Q: The target is an archaeal peptidylprolyl isomerase: MYYRLFSKNRLIKVTDKVKVSHIFVKKYSEAEQILEELRHGADFNNLAKTHSLCTTRKDGGKLPEFSKGRMVKEFEDVAFKLNKGEISGVVKTKIGYHIIKREE

The starting nanobody, numbered sequentially, is: QVQLVESGGGLVQAGGSLRLSCAASGRTSDLIRWGWFRQAPGKERDIVAAIIIDEGSIYYADSVKGRFTISRDNAKNTVYLQMNSLKPEDTAVYYCNAFLYNAANNRYSHSWGQGTQVTVSS

Predicted complex (target, then binder):
Amino acid sequence: MYYRLFSKNRLIKVTDKVKVSHIFVKKYSEAEQILEELRHGADFNNLAKTHSLCTTRKDGGKLPEFSKGRMVKEFEDVAFKLNKGEISGVVKTKIGYHIIKREE
Amino acid sequence: QVQLVESGGGLVQAGGSLRLSCAASGRTSDLIRWGWFRQAPGKERDIVAAIIIDEGSIYYADSVKGRFTISRDNAKNTVYLQMNSLKPEDTAVYYCNAFLYNAANNRYSHSWGQGTQVTVSS
């Protein structure tokens, strides 16, 4: 289950917004398996297409950019701390587990 | 925070050989996978060969097994790709790639070289 926060097209300063991709799974072991696949050379966005349970899987896990206050806190806290190109470890939320890649 | 500098690409006739080199500098202790990808015109970037650092195991794409050899010189922080029996379908931009893990913040990242063109003429 996933949140859709971008309903407006407003100018926001880059420092106030992020673009991320994510892979959503229900089990911690599945998230660990995703990280192992990344370690062995799999592409993040392709893994999202094959493994993610979120509707964003169709676009390789890519989310519309979002501002603080728009996402579940645990997800958002990690997303804003990632630098461009970084991939998180396993992020637990109330609905399951995520791996997050900072696109911008 | 790893910088990668590639060398060794060029033009070669089918059946020929080339050796690619990739020197790493910076926080090289973060390396967990180190190797080569390639991107041919109109195709996605695909893994060619890689060393899994802590396992010491080596991966080769099926299309290059038996022809390409990846190796590492730890003293020089350099990874090599020896490419033998080259075919026109090996023509691509070859990219050195490091997959990194920073234990201090539990984050993964990629570092990429600038790419080096390999062209195999028939």

A: All structures and effects here come from computation, not experiment.

Q: In the binder's CDR3, Arg107 contacts target Lys81 and Leu82 and forms a salt bridge with Glu86, while Tyr108 rests against target Leu35 and Ile87. Would R107I with Y108D be an upgrade?

A: No, a large predicted downgrade, with no reliable binding pose. Aspartate probably suits that hydrophobic patch poorly, though either replacement could contribute.

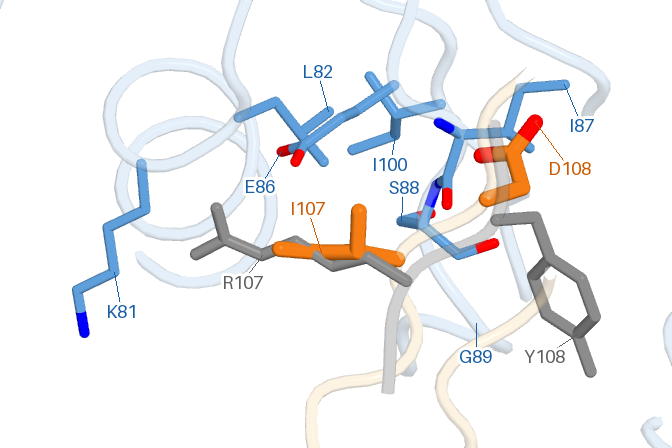
R107I and Y108D overlaid on the baseline pose near target Leu82, Glu86 and Ile87, with old side chains gray, new ones orange and target residues blue. Here and below, any dashes link polar atoms that lie close in one sampled model; the description keeps to bonds found in a majority of the models.

Q: CDR1's Arg33 hydrogen-bonds to the target backbone at Leu38 and Arg39, and CDR2's Ile52 touches target His40. Is R33H with I52N worth synthesizing?

A: No, it probably binds far worse. His33 reaches only Arg39, and Asn52 leaves His40. Arginine's reach and isoleucine's nonpolar surface may both matter.

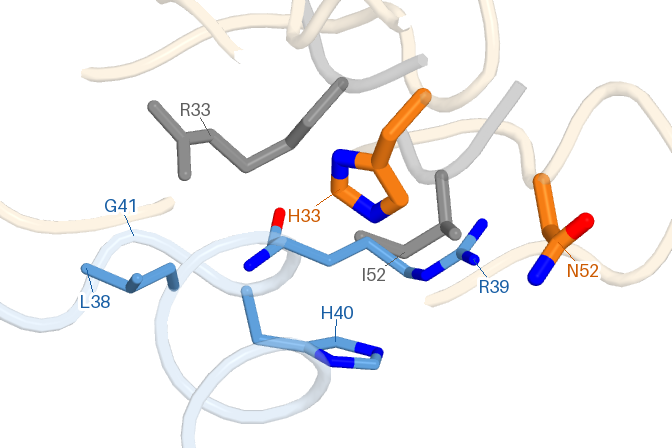
R33H and I52N near target Leu38, Arg39 and His40.

Q: Binder Asn106 pairs its backbone with target Gly89, and Arg107 bridges to target Glu86. What happens with N106W and R107H?

A: Binding probably deteriorates sharply. The backbone pairing survives, and His107 touches Leu82 and hydrogen-bonds to Glu86, but loses Lys81. Tryptophan's bulk or histidine's polar ring may fit badly.

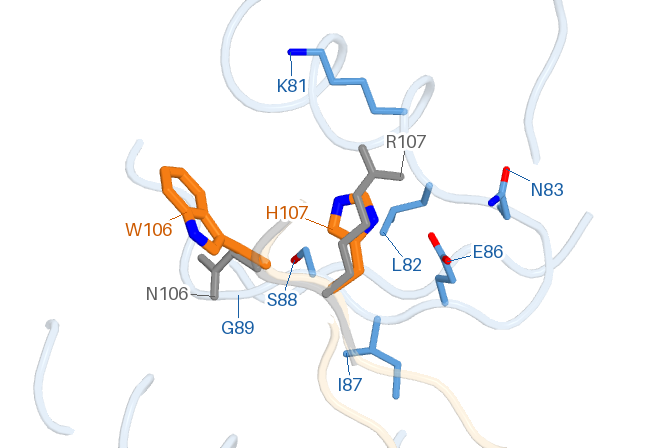
N106W and R107H near target Leu82, Glu86 and Gly89.

Q: Does N106Y with Y108T enhance affinity, changing the binder residues whose backbones pair with target Gly89 and Ile87?

A: No, predicted affinity is greatly diminished, and the placement becomes uncertain. Threonine could keep a backbone bond, but probably cannot cover Leu35 as a ring does.

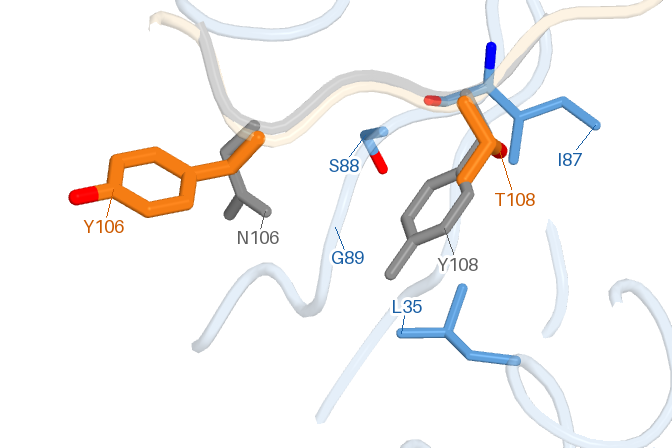
N106Y and Y108T overlaid on the baseline pose near target Leu35, Ile87 and Gly89.

Q: Binder Ser109 grazes target Gly85 and Glu86, beside Tyr108's contact with Ile87. Would you expect Y108N with S109R to loosen the hold?

A: Yes, considerably; no convincing complex is predicted. Another small polar residue at 108 suggests that the ring matters, although Arg109 may contribute.

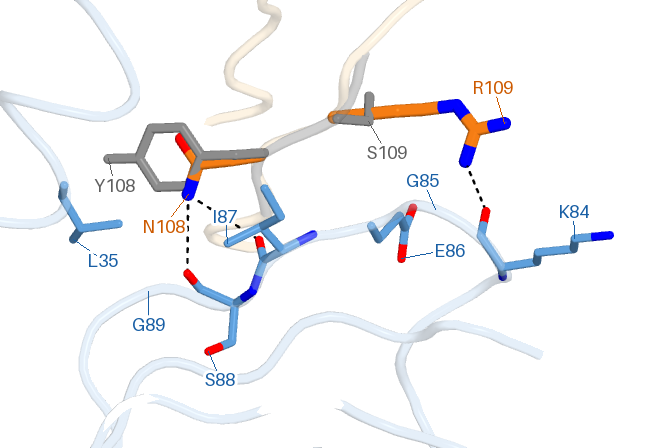
Y108N and S109R near target Leu35, Glu86 and Ile87.

Q: CDR3's Phe99 lies against target Leu38 and Arg39, and Arg107 pairs with target Glu86. How would you characterise F99L with R107D?

A: Very unfavourable in the prediction, which finds no dependable pose. Aspartate may repel Glu86, and leucine offers less surface than phenylalanine.

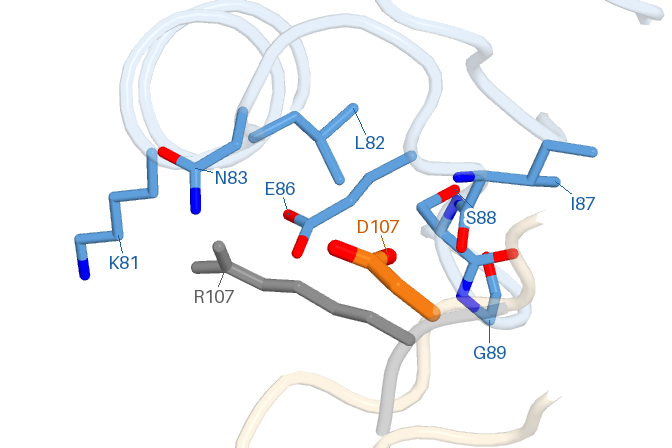
R107D overlaid on the baseline pose near target Lys81, Leu82 and Glu86.

Q: CDR1's Trp34 has no lasting target contact, and Ile52 touches target His40. Would W34M with I52L be an upgrade?

A: No, a predicted downgrade. Met34 stays off the target, while Leu52 touches both Arg39 and His40, so contacts don't explain it. Trp34 may support the nanobody's own structure.

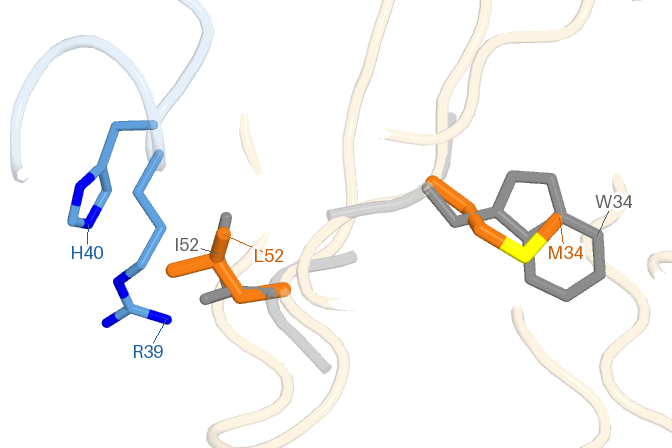
W34M and I52L with target Arg39 and His40.

Q: Is F99L with R107P worth making, changing the binder's contacts with target Leu38 and Arg39 and with Lys81, Leu82 and Glu86?

A: No, it probably binds much more weakly, and its pose is unresolved. Proline may distort the backbone-paired stretch of CDR3, but the missing ring at 99 is also suspect.

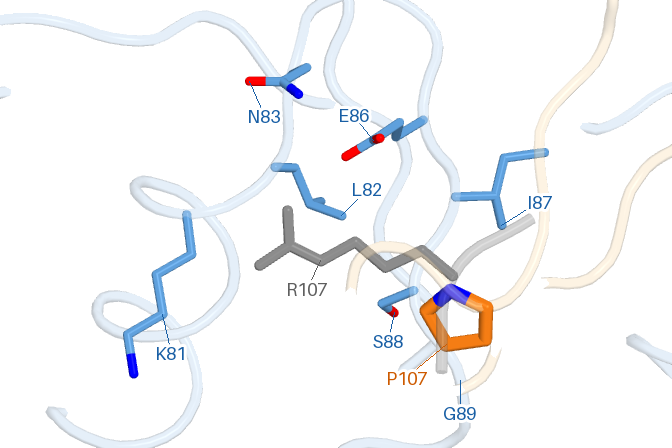
R107P overlaid on the baseline pose near target Leu82, Glu86 and Ile87.

Q: What happens with F99Y and N106R, where the binder meets target Leu38, Arg39 and Gly89?

A: Binding probably deteriorates. Tyr99 keeps the ring's contacts, but Arg106 only brushes Ser88 and Gly89. Losing the backbone bond there is a plausible cause.

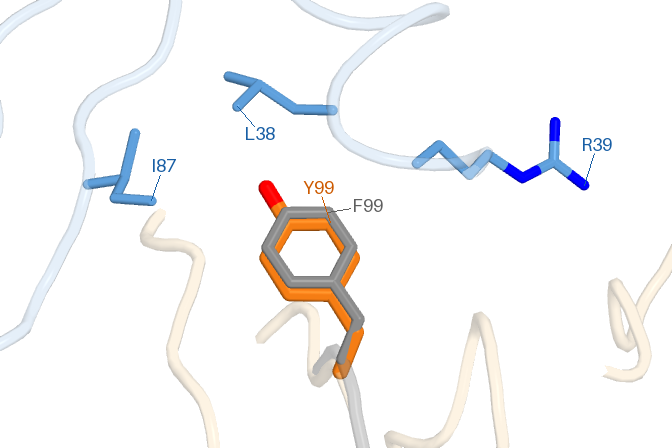
F99Y near target Leu38, Arg39 and Ile87.

Q: Neither CDR2's Ser57 nor CDR3's Ala104 steadily touches the target. Does S57K with A104L enhance affinity?

A: Yes, predicted affinity is enhanced, and this mutant becomes the baseline. Neither new side chain makes a steady contact, so the gain is unexplained.

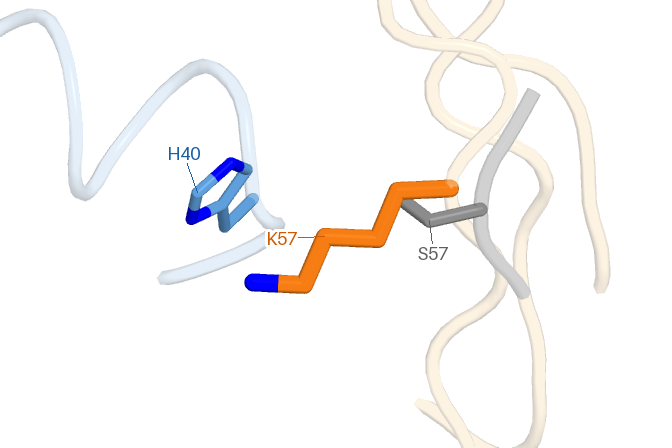
S57K with target His40.

Q: Binder Asn105 has no steady partner, while Arg107 contacts target Lys81, Leu82 and Glu86. Would N105L with R107I loosen the hold?

A: No, it is predicted to tighten it, and both replacements join the baseline. Leu105 meets target Arg10, and Ile107 sits against Leu82 and Glu86. Nonpolar packing apparently makes up for the salt bridge, which also points to Y108D as the trouble in the first mutant.

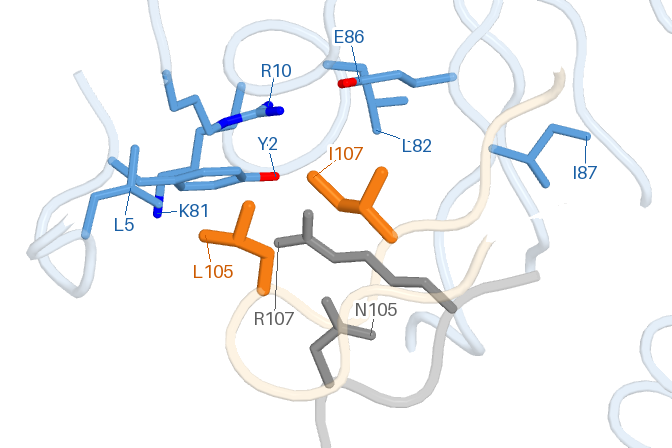
N105L and R107I near target Arg10, Leu82 and Glu86.

Q: In CDR2, Ile52 touches target His40 and Tyr59 has no steady contact. How would you characterise I52L with Y59R?

A: Favourable: predicted binding improves, making this the baseline. Leu52 keeps His40, and Arg59 hydrogen-bonds to its backbone, a plausible source of the gain. Binder Phe37 and Tyr108 gain contacts with target Gly41 and Arg39, respectively, while binder Asp54 loses its salt bridge to Arg39.

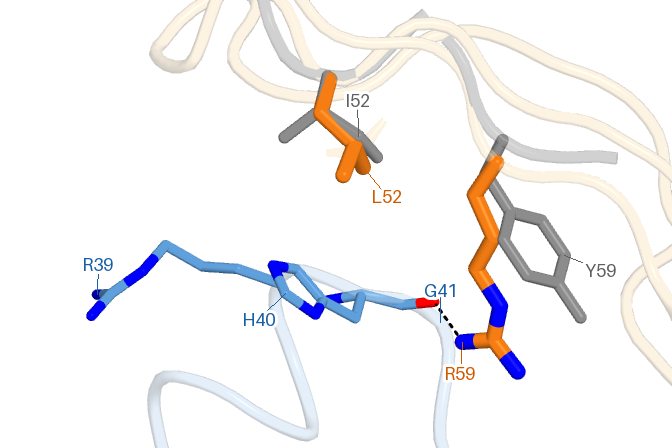
I52L and Y59R near target Arg39, His40 and Gly41.

Q: CDR1's Asp30 stays off the target, and Leu104 now skims target Lys8. Would D30E with L104S be an upgrade?

A: No, more of a wash in the prediction, so the baseline stays. Glu30 finds no partner and Ser104 still skims Lys8; both positions seem peripheral.

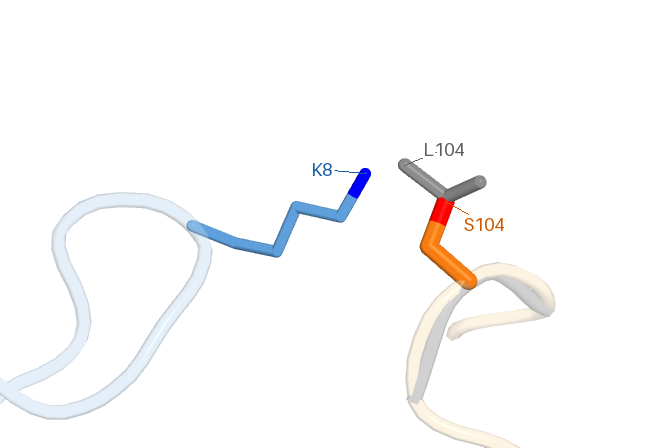
L104S near target Lys8.

Q: CDR1's Ile32 touches target Arg39, and Phe99 covers target Leu38 and Arg39. Is I32W with F99K worth synthesizing?

A: No, it probably binds far worse. Trp32 adds contact with Leu38 and a hydrogen bond to Arg39, but Lys99 only grazes Leu38 and Ile87. A positive charge likely substitutes poorly for a ring beside Arg39.

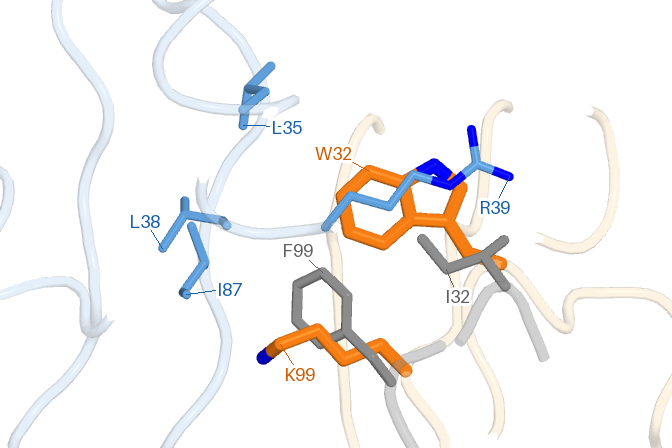
I32W and F99K near target Leu38, Arg39 and Ile87.

Q: Binder Ile107 meets target Leu82 and Glu86, and Tyr108 engages target Leu35, Arg39 and Ile87. What happens with I107L and Y108G?

A: Binding probably deteriorates severely, with no trustworthy pose. Glycine removes the ring and adds flexibility, a likelier cause than the conservative change at 107.

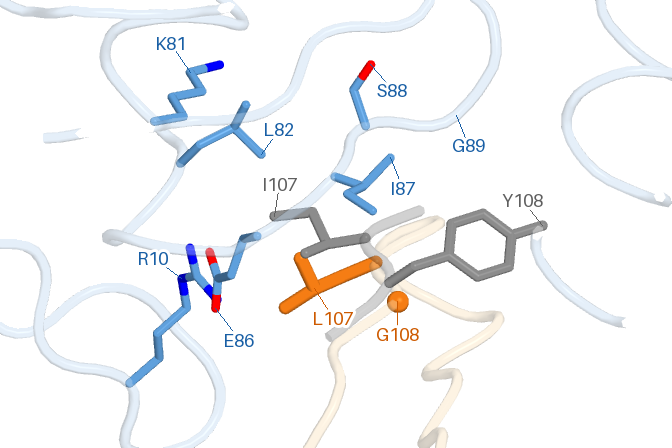
I107L and Y108G overlaid on the baseline pose near target Leu82, Glu86 and Ile87.

Q: Binder Arg33 bonds to the backbone of target Leu38 and Arg39, and Leu52 touches target His40. Does R33I with L52F enhance affinity?

A: No, predicted affinity is much diminished. Both new residues touch His40, and Ile33 also meets Arg39, but the backbone bonds from binder positions 33 and 59 vanish. Packing seemingly cannot replace them.

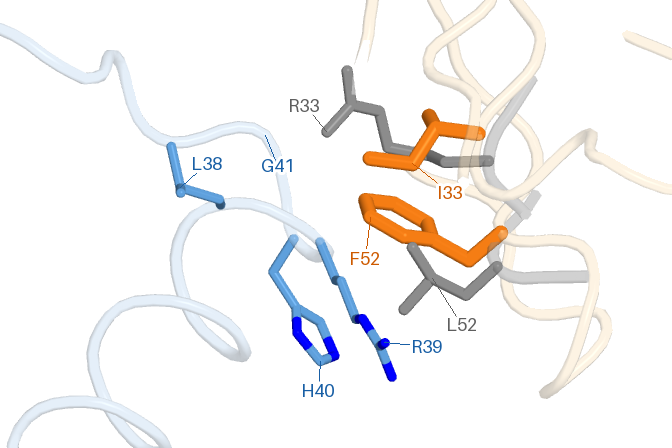
R33I and L52F near target Leu38, Arg39 and His40.

Q: Binder Arg33 and Phe99 both engage target Leu38 and Arg39. Would R33A with F99Q loosen the hold?

A: Yes, markedly, according to the prediction. Ala33 loses contact, and Gln99 hydrogen-bonds to the Arg39 backbone but leaves Leu38. Releasing Leu38 from both sides probably outweighs the new bond.

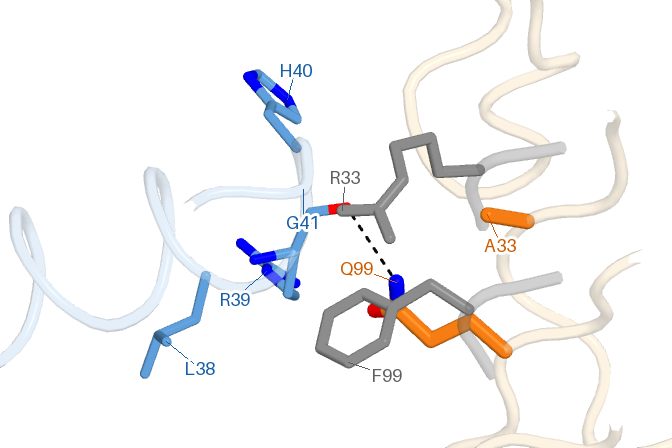
R33A and F99Q near target Leu38 and Arg39.

Q: Binder Asn106 pairs with target Gly89, and Ile107 rests against target Leu82 and Glu86. How would you characterise N106S with I107N?

A: Strongly unfavourable for predicted binding. Ser106 keeps the pairing and Asn107 hydrogen-bonds to Glu86, but Leu82 is released, and binder Leu105 leaves target Arg10. Lost nonpolar contact is the likely cost.

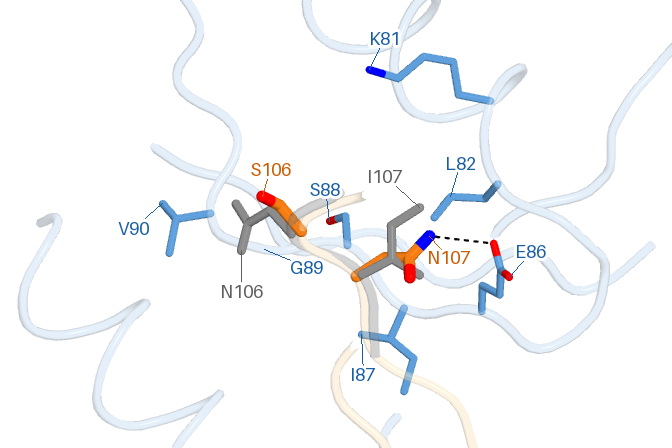
N106S and I107N near target Leu82, Glu86 and Gly89.

Q: Which design is best overall?

A: The one carrying I52L, S57K, Y59R, A104L, N105L and R107I, predicted to bind far better than the start: QVQLVESGGGLVQAGGSLRLSCAASGRTSDLIRWGWFRQAPGKERDIVAAILIDEGKIRYADSVKGRFTISRDNAKNTVYLQMNSLKPEDTAVYYCNAFLYNALLNIYSHSWGQGTQVTVSS

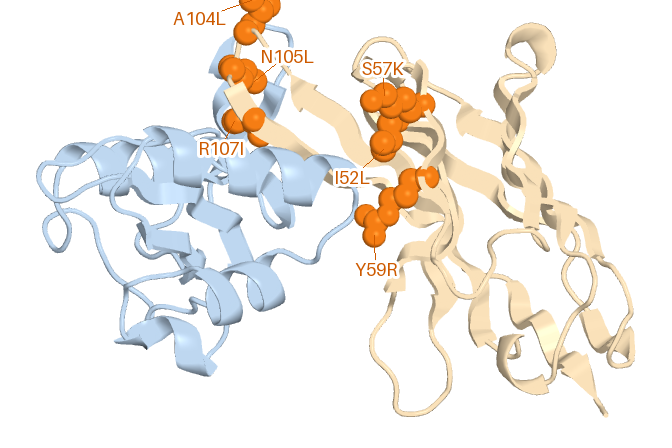
The final complex, with the target pale blue, the binder pale orange and changed side chains as orange spheres.

Q: What does this target want from a binder?

A: At the target's helix end, Leu38 to Gly41, the predictions favor binder Arg33 and Arg59 bonding to exposed backbone, Phe99 covering Leu38 and Arg39, and an aliphatic residue at 52 against His40.

Along the target's Glu86 to Gly89 stretch, they favor backbone pairing through binder Asn106 and Tyr108, with the tyrosine ring against Leu35 and Arg39. Nearby, binder Leu105 and Ile107 supply nonpolar contact with target Arg10 and Leu82, and a salt bridge to Glu86 appears dispensable.

They disfavor removing the rings at binder positions 99 and 108, shortening Arg33, enlarging Asn106, or placing shorter polar residues or proline at 107. Since replacements always came in pairs, these individual preferences remain inferences.